Q: The target is Mini-ribonuclease 3 from Peptoniphilus: MDENLNIFLSKGKILTKDQARQYSPLALAFIGDGVYELFIRTKVLNKNKKASTLHRESAREVKASAQARKILEIMDLLEEDEIYIFKRGRNAKPHTMAKNASVIDYKNATGLEALFGYLYLTGQDLRMSQLIDLMEEK

The starting nanobody, numbered sequentially along its chain, is: QVQLVESGGGLVQAGGSLRLSCAASGFTSSIKYTAWFRRAPGKEREFVAAIHVRRGSTFYTDSVKGRFTISRDHAKNTVSLQMNSLRPEDTAVYYCATRLIYSSPKYWGQGTRVTVSA

Predicted starting complex, target first:
């Protein structure tokens, strides 16, 4: 059995899909925000780039409008359970919204983050990597 | 623009195999991914498989994992779907679709019919 990359949760905390669904969509988005950013930061990491360039490139990829565009471009390639979780996150009513994001972009970005939170908590590291690859422009 | 032409559909017995091809022409250098969808009689179109052209990553819906293989022939600008262990439930019109880089609209072929008899 392949080891789960989510080492901090692997100590008996890999959830079943049903258990992960018991979390609120905003709680899933909460953890998914960090998970998604980790994948993006790993993607942009390069020993030949200055830290300012790394910060700028990662910020461009994780802002709500970028996240919204990426998930919408691959929506019809998702599995049924993934679509369900995405919609729960998209339709959740948050207490605050990010500045300079449209309501639609914010909602879709929250859906993407909820999806990544779900995949992370259920140990689907390969699937997260596959979705990141599918979203890549190049 | 990109033009897509599917081929390889036909009638096959359950347990058999077919290989579908999707030939792309036009502005093919900017293709981001190519995907196969299918529409069974009386149902909505559903995702089957996809390949990210440059990265080579492949993706499958659960019902076809282990039976179908998507691949790309770079020399021919062709994406193929090898369908093994076919079942009557796989009966559908199969469409290829592609999206170019930088948020392009999705381009569709006209479809190729696959019929799997019991």
């Amino acid at each position: 059995m392949d080891e789960n990359l989510n080492i901090f949760l692997s100590k008996g905390k890999i959830l079943t899909k049903d258990q992960a669904r018991q979390y609120s969509p905003l709680a899933l988005a909460f953890i998914g925000d960090g998970v998604y950013e980790l994948f993006i930061r790993t993607k942009v990491l390069n020993k030949n780039k200055k830290a300012s360039t790394l910060h700028r490139e990662s910020a461009r990829e994780v802002k709500a409008s970028a996240q919204a565009r990426k998930i919408l471009e691959i929506m019809d390639l998702l599995e049924e359970d993934e679509i369900y979780i995405f919609k729960r996150g998209r339709n959740a009513k948050p207490h605050t919204m990010a500045k300079n994001a449209s309501v639609i972009d914010y909602k879709n970005a929250t859906g993407l983050e909820a999806l990544f939170g779900y995949l992370y908590l259920t140990g689907q590291d390969l699937r997260m990597s596959q979705l990141i690859d599918l979203m890549e422009e190049k | 623009q990109v033009q897509l032409v599917e081929s390889g559909g036909g009638l096959v017995q359950a347990g058999g195999s077919l290989r579908l091809s999707c030939a792309a022409s036009g502005f093919t250098s900017s293709i981001k991914y190519t995907a196969w969808f299918r529409r069974a009689p009386g149902k909505e179109r559903e995702f089957v498989a996809a390949i990210h052209v440059r990265r080579g990553s492949t993706f499958y819906t659960d019902s076809v994992k282990g039976r179908f293989t998507i691949s790309r022939d770079h020399a021919k600008n062709t994406v193929s779907l090898q369908m093994n262990s076919l079942r009557p439930e796989d009966t559908a019109v199969y469409y290829c679709a592609t999206r170019l880089i930088y948020s392009s609209p999705k381009y569709w072929g006209q479809g190729t019919r696959v019929t799997v008899s019991a």

All structures and effects on binding here are computed, not measured.

The binder's Y33, in CDR1, hydrogen-bonds to the backbone of target E73 and rests against L77 and L134. Does Y33F leave the target bound more firmly than the starting design does?

A: No, less firmly, by prediction. The variant has no reliable modelled placement. Phenylalanine keeps the ring but lacks the hydroxyl, which suggests that the hydrogen bond matters.

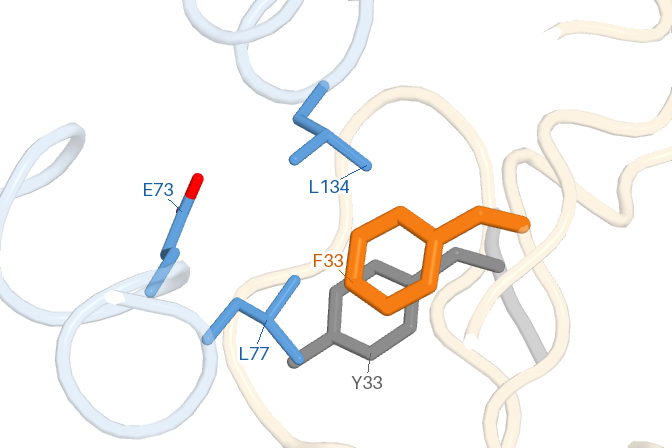
Y33F with target E73, L77 and L134, showing the old side chain in gray, the new in orange and target residues in blue. In every panel, a dashed line is a polar contact in that particular model; the text counts only contacts that most of the models share.

Q: In CDR3, the binder's S103 hydrogen-bonds to target E73. Is S103W beneficial, detrimental or neutral?

A: Detrimental in the prediction, and the binding arrangement is uncertain. Trading a small hydroxyl for a bulky ring probably sacrifices the bond to the glutamate.

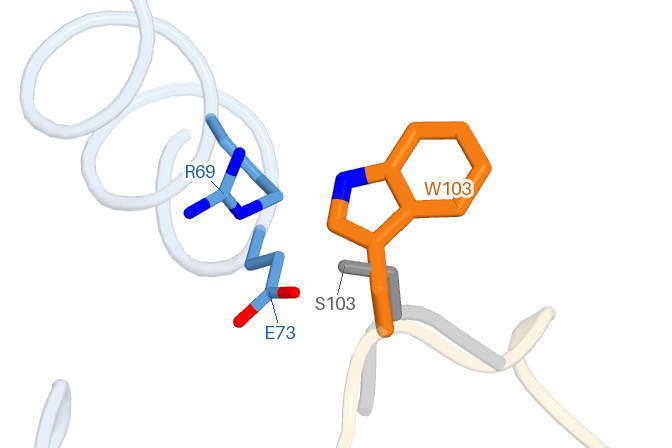
S103W with target R69 and E73.

Q: The binder's H52, in CDR2, lies against target L134 and hydrogen-bonds to the backbone of E136. Would H52K disrupt binding?

A: No, it is predicted to enhance binding, and this variant becomes the current lead. Lysine forms a salt bridge with target D133 and hydrogen-bonds to the backbones of D133, E136 and K138. Binder F59 also gains contact with D133, while binder R54 and R55 lose their packing against K138 and E136, respectively. A flexible, positive side chain seems to suit this acidic spot where a target helix ends.

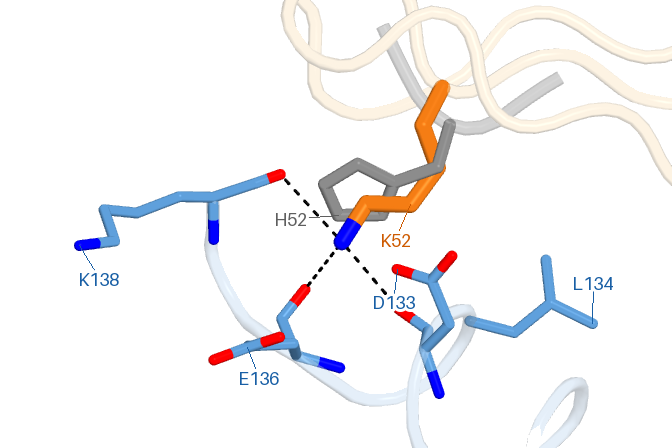
H52K with target D133, L134, E136 and K138.

Q: In the current lead, R55 of CDR2 forms salt bridges with target D133 and E136 and touches K138. What is your verdict on R55H?

A: Unfavourable; predicted binding goes down. Histidine makes no consistent contact with the target. Its short, mostly neutral ring may fit poorly here, though the lost contacts need not be the cause.

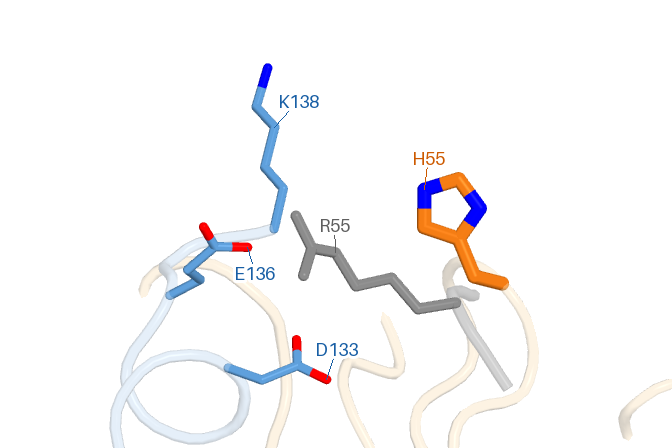
R55H with target D133, E136 and K138.

Q: The binder's K106, in CDR3, forms a salt bridge with target D76. How do you rate K106R?

A: Most likely harmful to predicted binding, with no dependable model of the complex. Arginine keeps the charge, so the size or geometry of lysine's tip may matter too.

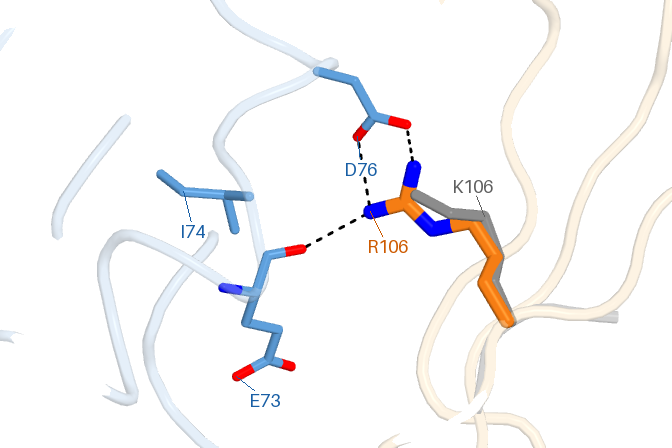
K106R with target E73, I74 and D76.

Q: K106H replaces that same partner of target D76. Is the target held more firmly than by the current lead?

A: No, it is predicted to be held far less firmly. The binder's placement is unresolved, but histidine is shorter and usually uncharged, so it probably cannot maintain the salt bridge.

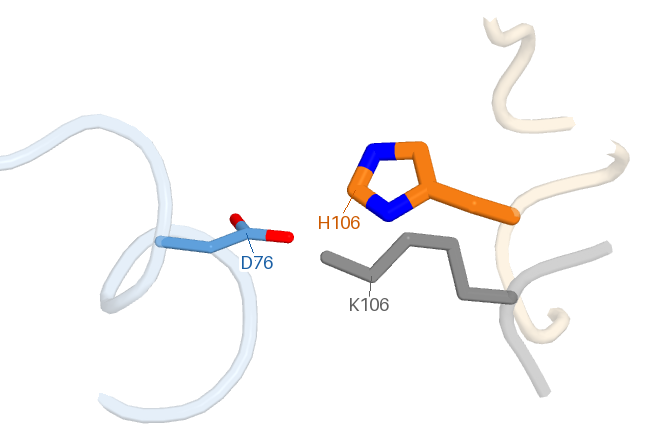
K106H with target D76.

Q: S103G removes the CDR3 side chain that hydrogen-bonds to target E73. Which label fits: beneficial, detrimental or neutral?

A: Detrimental, as computed. Glycine only grazes target E73 and E137, and binder R54 now sits near the similarly charged K138 of the target. Since both a larger and a smaller residue fare worse, serine's hydroxyl looks useful.

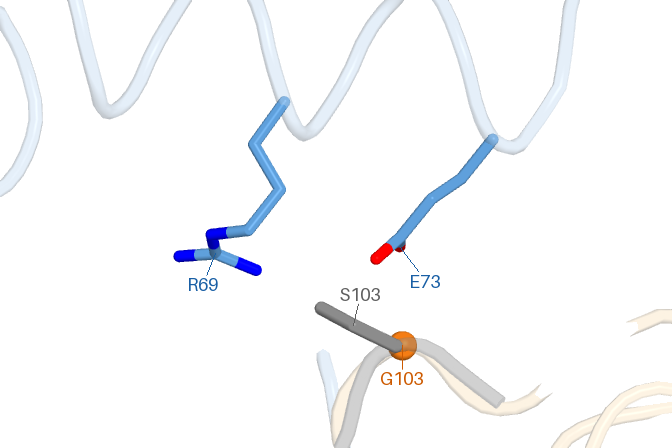
S103G with target R69 and E73.

Q: Would R55S disrupt binding, given that this CDR2 arginine pairs with target D133 and E136 and touches K138?

A: No, predicted binding looks undisturbed, and the current lead keeps R55. Serine just brushes target D133, while binder R54 gains packing against target K138, which may compensate. The salt bridges thus appear dispensable, and their loss alone does not explain the histidine result.

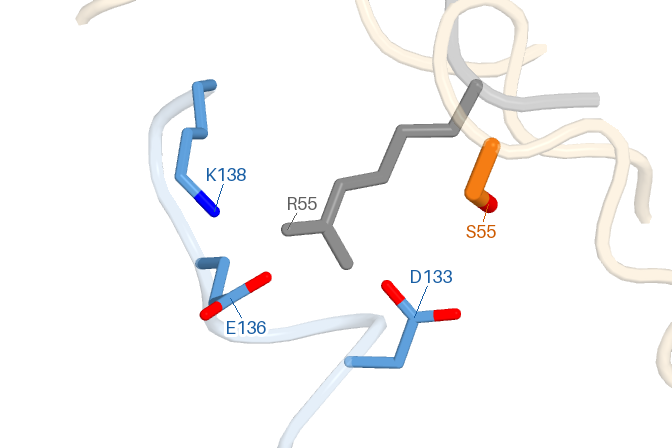
R55S with target D133, E136 and K138.

Q: The binder's R99, in CDR3, lies against target E73 and hydrogen-bonds to its backbone. What verdict does R99I get?

A: Unfavourable; computed binding falls sharply, and no trustworthy complex emerges. Isoleucine's side chain offers neither a hydrogen bond nor a positive charge, and either could matter beside this glutamate.

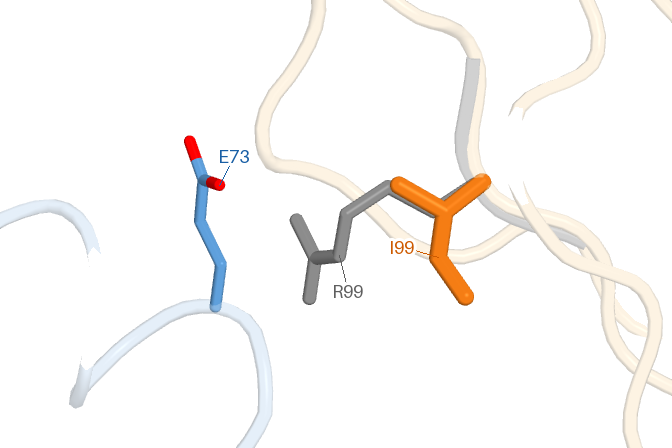
R99I laid onto the earlier design's pose, with target E73.

Q: In CDR1, the binder's K32 forms a salt bridge with target E73 and leans on E137. How would you rate K32Q?

A: Harmful, most likely, according to the prediction. The modelled arrangement is too uncertain to show new contacts. Glutamine may give up the salt bridge without gaining anything in return.

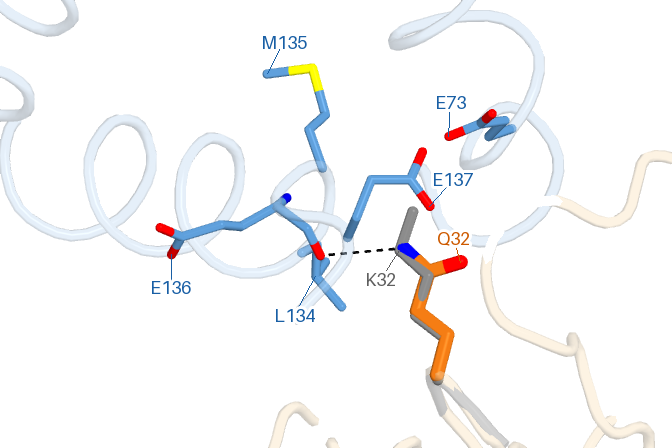
K32Q with target E73, L134, M135, E136 and E137.

Q: The binder's Y102, in CDR3, uses its backbone to hydrogen-bond to target E137. Does Y102K bind more firmly than the current lead?

A: No, about as firmly in the prediction, so it is not carried forward. Lysine makes the same backbone bond, which probably explains why the side chain can be swapped.

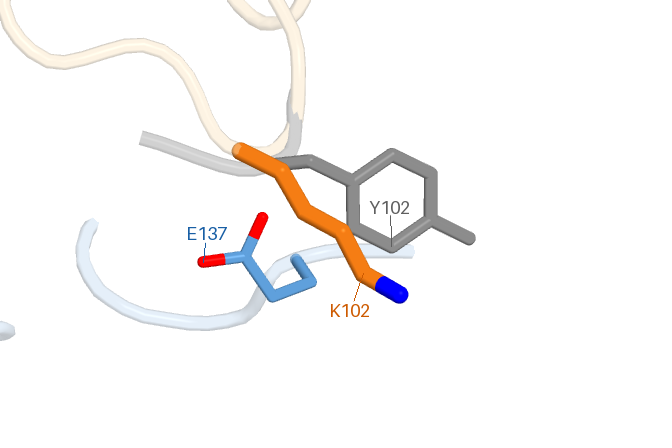
Y102K with target E137.

Q: K32H replaces the CDR1 lysine that pairs with target E73 and touches E137. Is it beneficial, detrimental or neutral?

A: Neutral, as modelled, and the current lead keeps K32. Histidine hydrogen-bonds to the backbones of target L134 and E136 and nestles against E136 and E137. These contacts may offset the lost salt bridge in a way that glutamine does not.

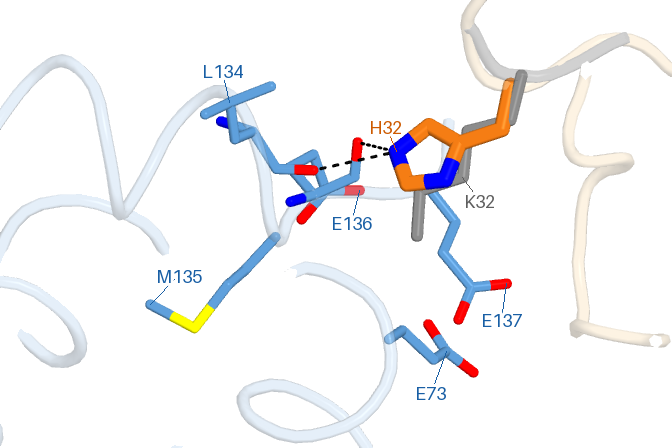
K32H with target E73, L134, M135, E136 and E137.

Q: The binder's K52, in CDR2, pairs with target D133 and bonds to the backbones of D133, E136 and K138. Would K52D disrupt binding?

A: Yes, predicted binding is severely disrupted, and the binder cannot be placed reliably. Aspartate probably repels the nearby acidic residues, and it cannot donate hydrogen bonds to backbone carbonyls.

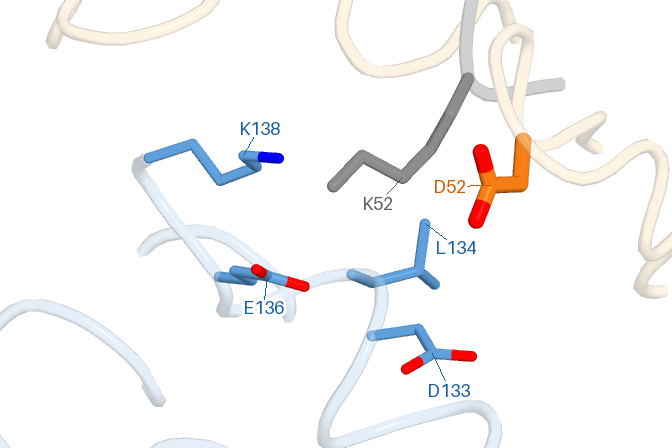
K52D with target D133, L134, E136 and K138.

Q: What is the verdict on K52N, which replaces the same lysine at target D133, E136 and K138?

A: Unfavourable; predicted binding drops steeply, again without a clear arrangement. Asparagine is neutral, so repulsion cannot explain both losses. The position seems to need lysine's reach, its positive charge or both.

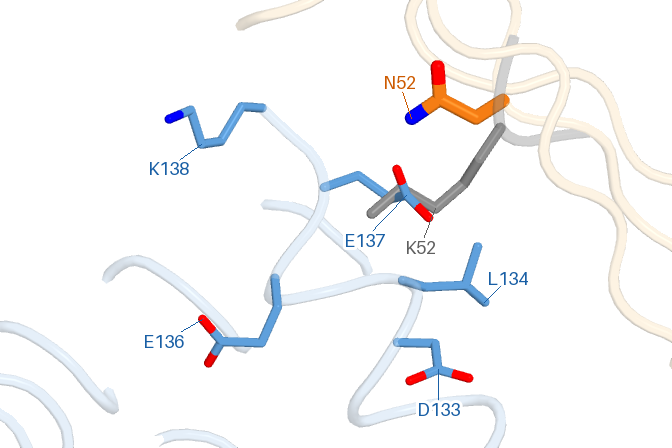
K52N with target D133, L134, E136, E137 and K138.

Q: In the current lead, Y33 of CDR1 bonds to the backbone of target E73 and rests on L77. How do you rate Y33N?

A: Most likely very harmful, by prediction, with the complex left unresolved. Asparagine is polar but has neither tyrosine's ring nor its length. Together with the milder loss from Y33F, this suggests that both ring and hydroxyl contribute.

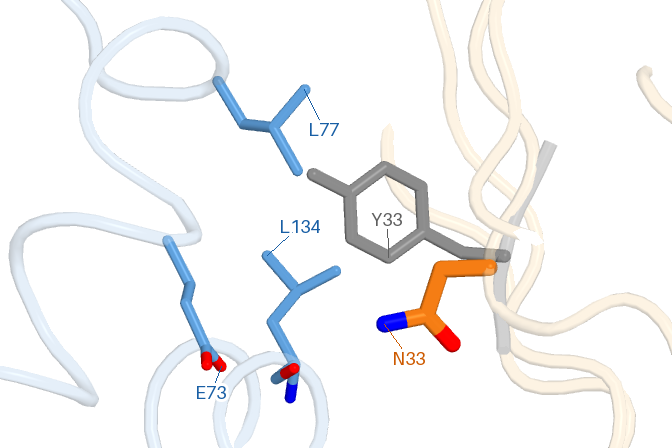
Y33N laid onto the earlier design's pose, with target E73, L77 and L134.

Q: The binder's F59, in CDR2, sits against target Q130, D133 and L134. Does F59L leave the target bound more firmly than the current lead does?

A: Yes, far more firmly in the prediction, and this variant, which retains H52K, becomes the current lead. Leucine contacts target L77, R127, Q130, L131 and L134. Binder S57 gains packing against target D133, and the backbone of binder T58 hydrogen-bonds to target Q130. The branched side chain probably fits among the target's helical leucines better than a flat ring, letting the neighbouring binder residues settle closer.

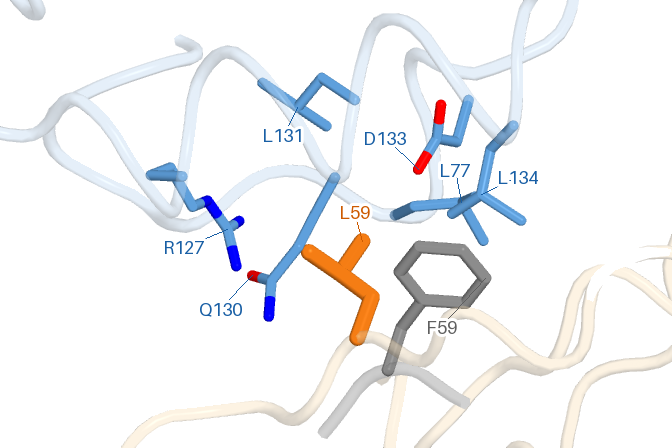
F59L with target L77, R127, Q130, L131, D133 and L134.

Q: In CDR3, the binder's I101 touches target E137. Would you label I101R beneficial, detrimental or neutral?

A: Detrimental, as computed. Arginine still lies against E137 but forms no salt bridge with it. The contacts do not explain the decline.

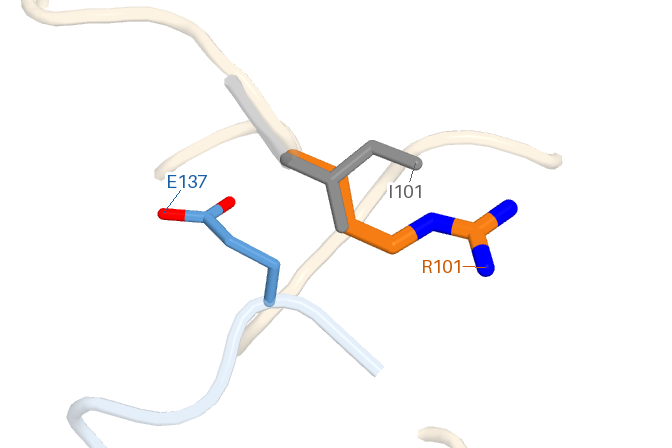
I101R with target E137.

Q: The binder's I51, in CDR2, makes only glancing contact with target L134. Would I51W disrupt binding?

A: Yes, a large loss is predicted. Tryptophan has no consistent target contact, and target E137 loses its salt bridge with binder K32, its packing with I101 and its bond to the backbone of Y102. The bulky ring may distort the binder's loops and so act indirectly.

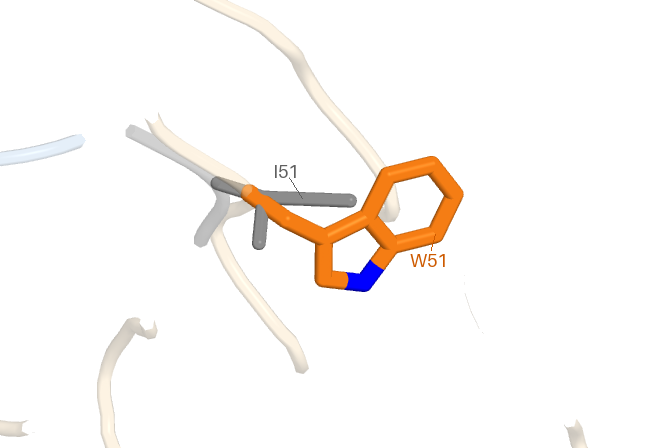
I51W, with no target residue close enough to be drawn.

Q: Which design comes out best overall?

A: The one carrying H52K and F59L. Its predicted binding is far better than that of the starting design, and its interface is modelled with moderate confidence.

Its sequence is: QVQLVESGGGLVQAGGSLRLSCAASGFTSSIKYTAWFRRAPGKEREFVAAIKVRRGSTLYTDSVKGRFTISRDHAKNTVSLQMNSLRPEDTAVYYCATRLIYSSPKYWGQGTRVTVSA

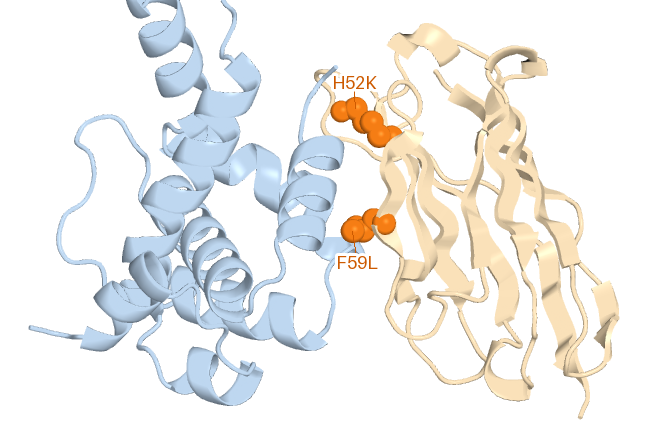
The whole final complex, with the target in pale blue, the binder in pale orange and the side chains changed by H52K and F59L as orange spheres.

Q: What does this target want from a binder?

A: The predictions favour a close hydrophobic fit against target L77, L131 and L134, surrounded by well-placed positive charges and hydrogen-bond donors. In the binder, that means leucine at 59 and tyrosine at 33, whose hydroxyl reaches the backbone of target E73. Framework residues F37 and F47 also cover target L77, though no variant tests them.

Along the acidic rim, the predictions favour lysine at binder position 52 for the backbone around target D133 and E136, lysine at 106 for target D76, and arginine at 99 and serine at 103 near target E73. Other binder positions have some freedom: 32 tolerates histidine but not glutamine, 55 tolerates serine but not histidine, and 102, which bonds through its backbone, accepts lysine.

The changes to avoid most, by prediction, are short neutral or acidic residues at 52, asparagine at 33, isoleucine at 99, histidine at 106 and bulky tryptophan at 51. Positive charge alone is not expected to be enough, since arginine fares worse than the original residue at both 101 and 106.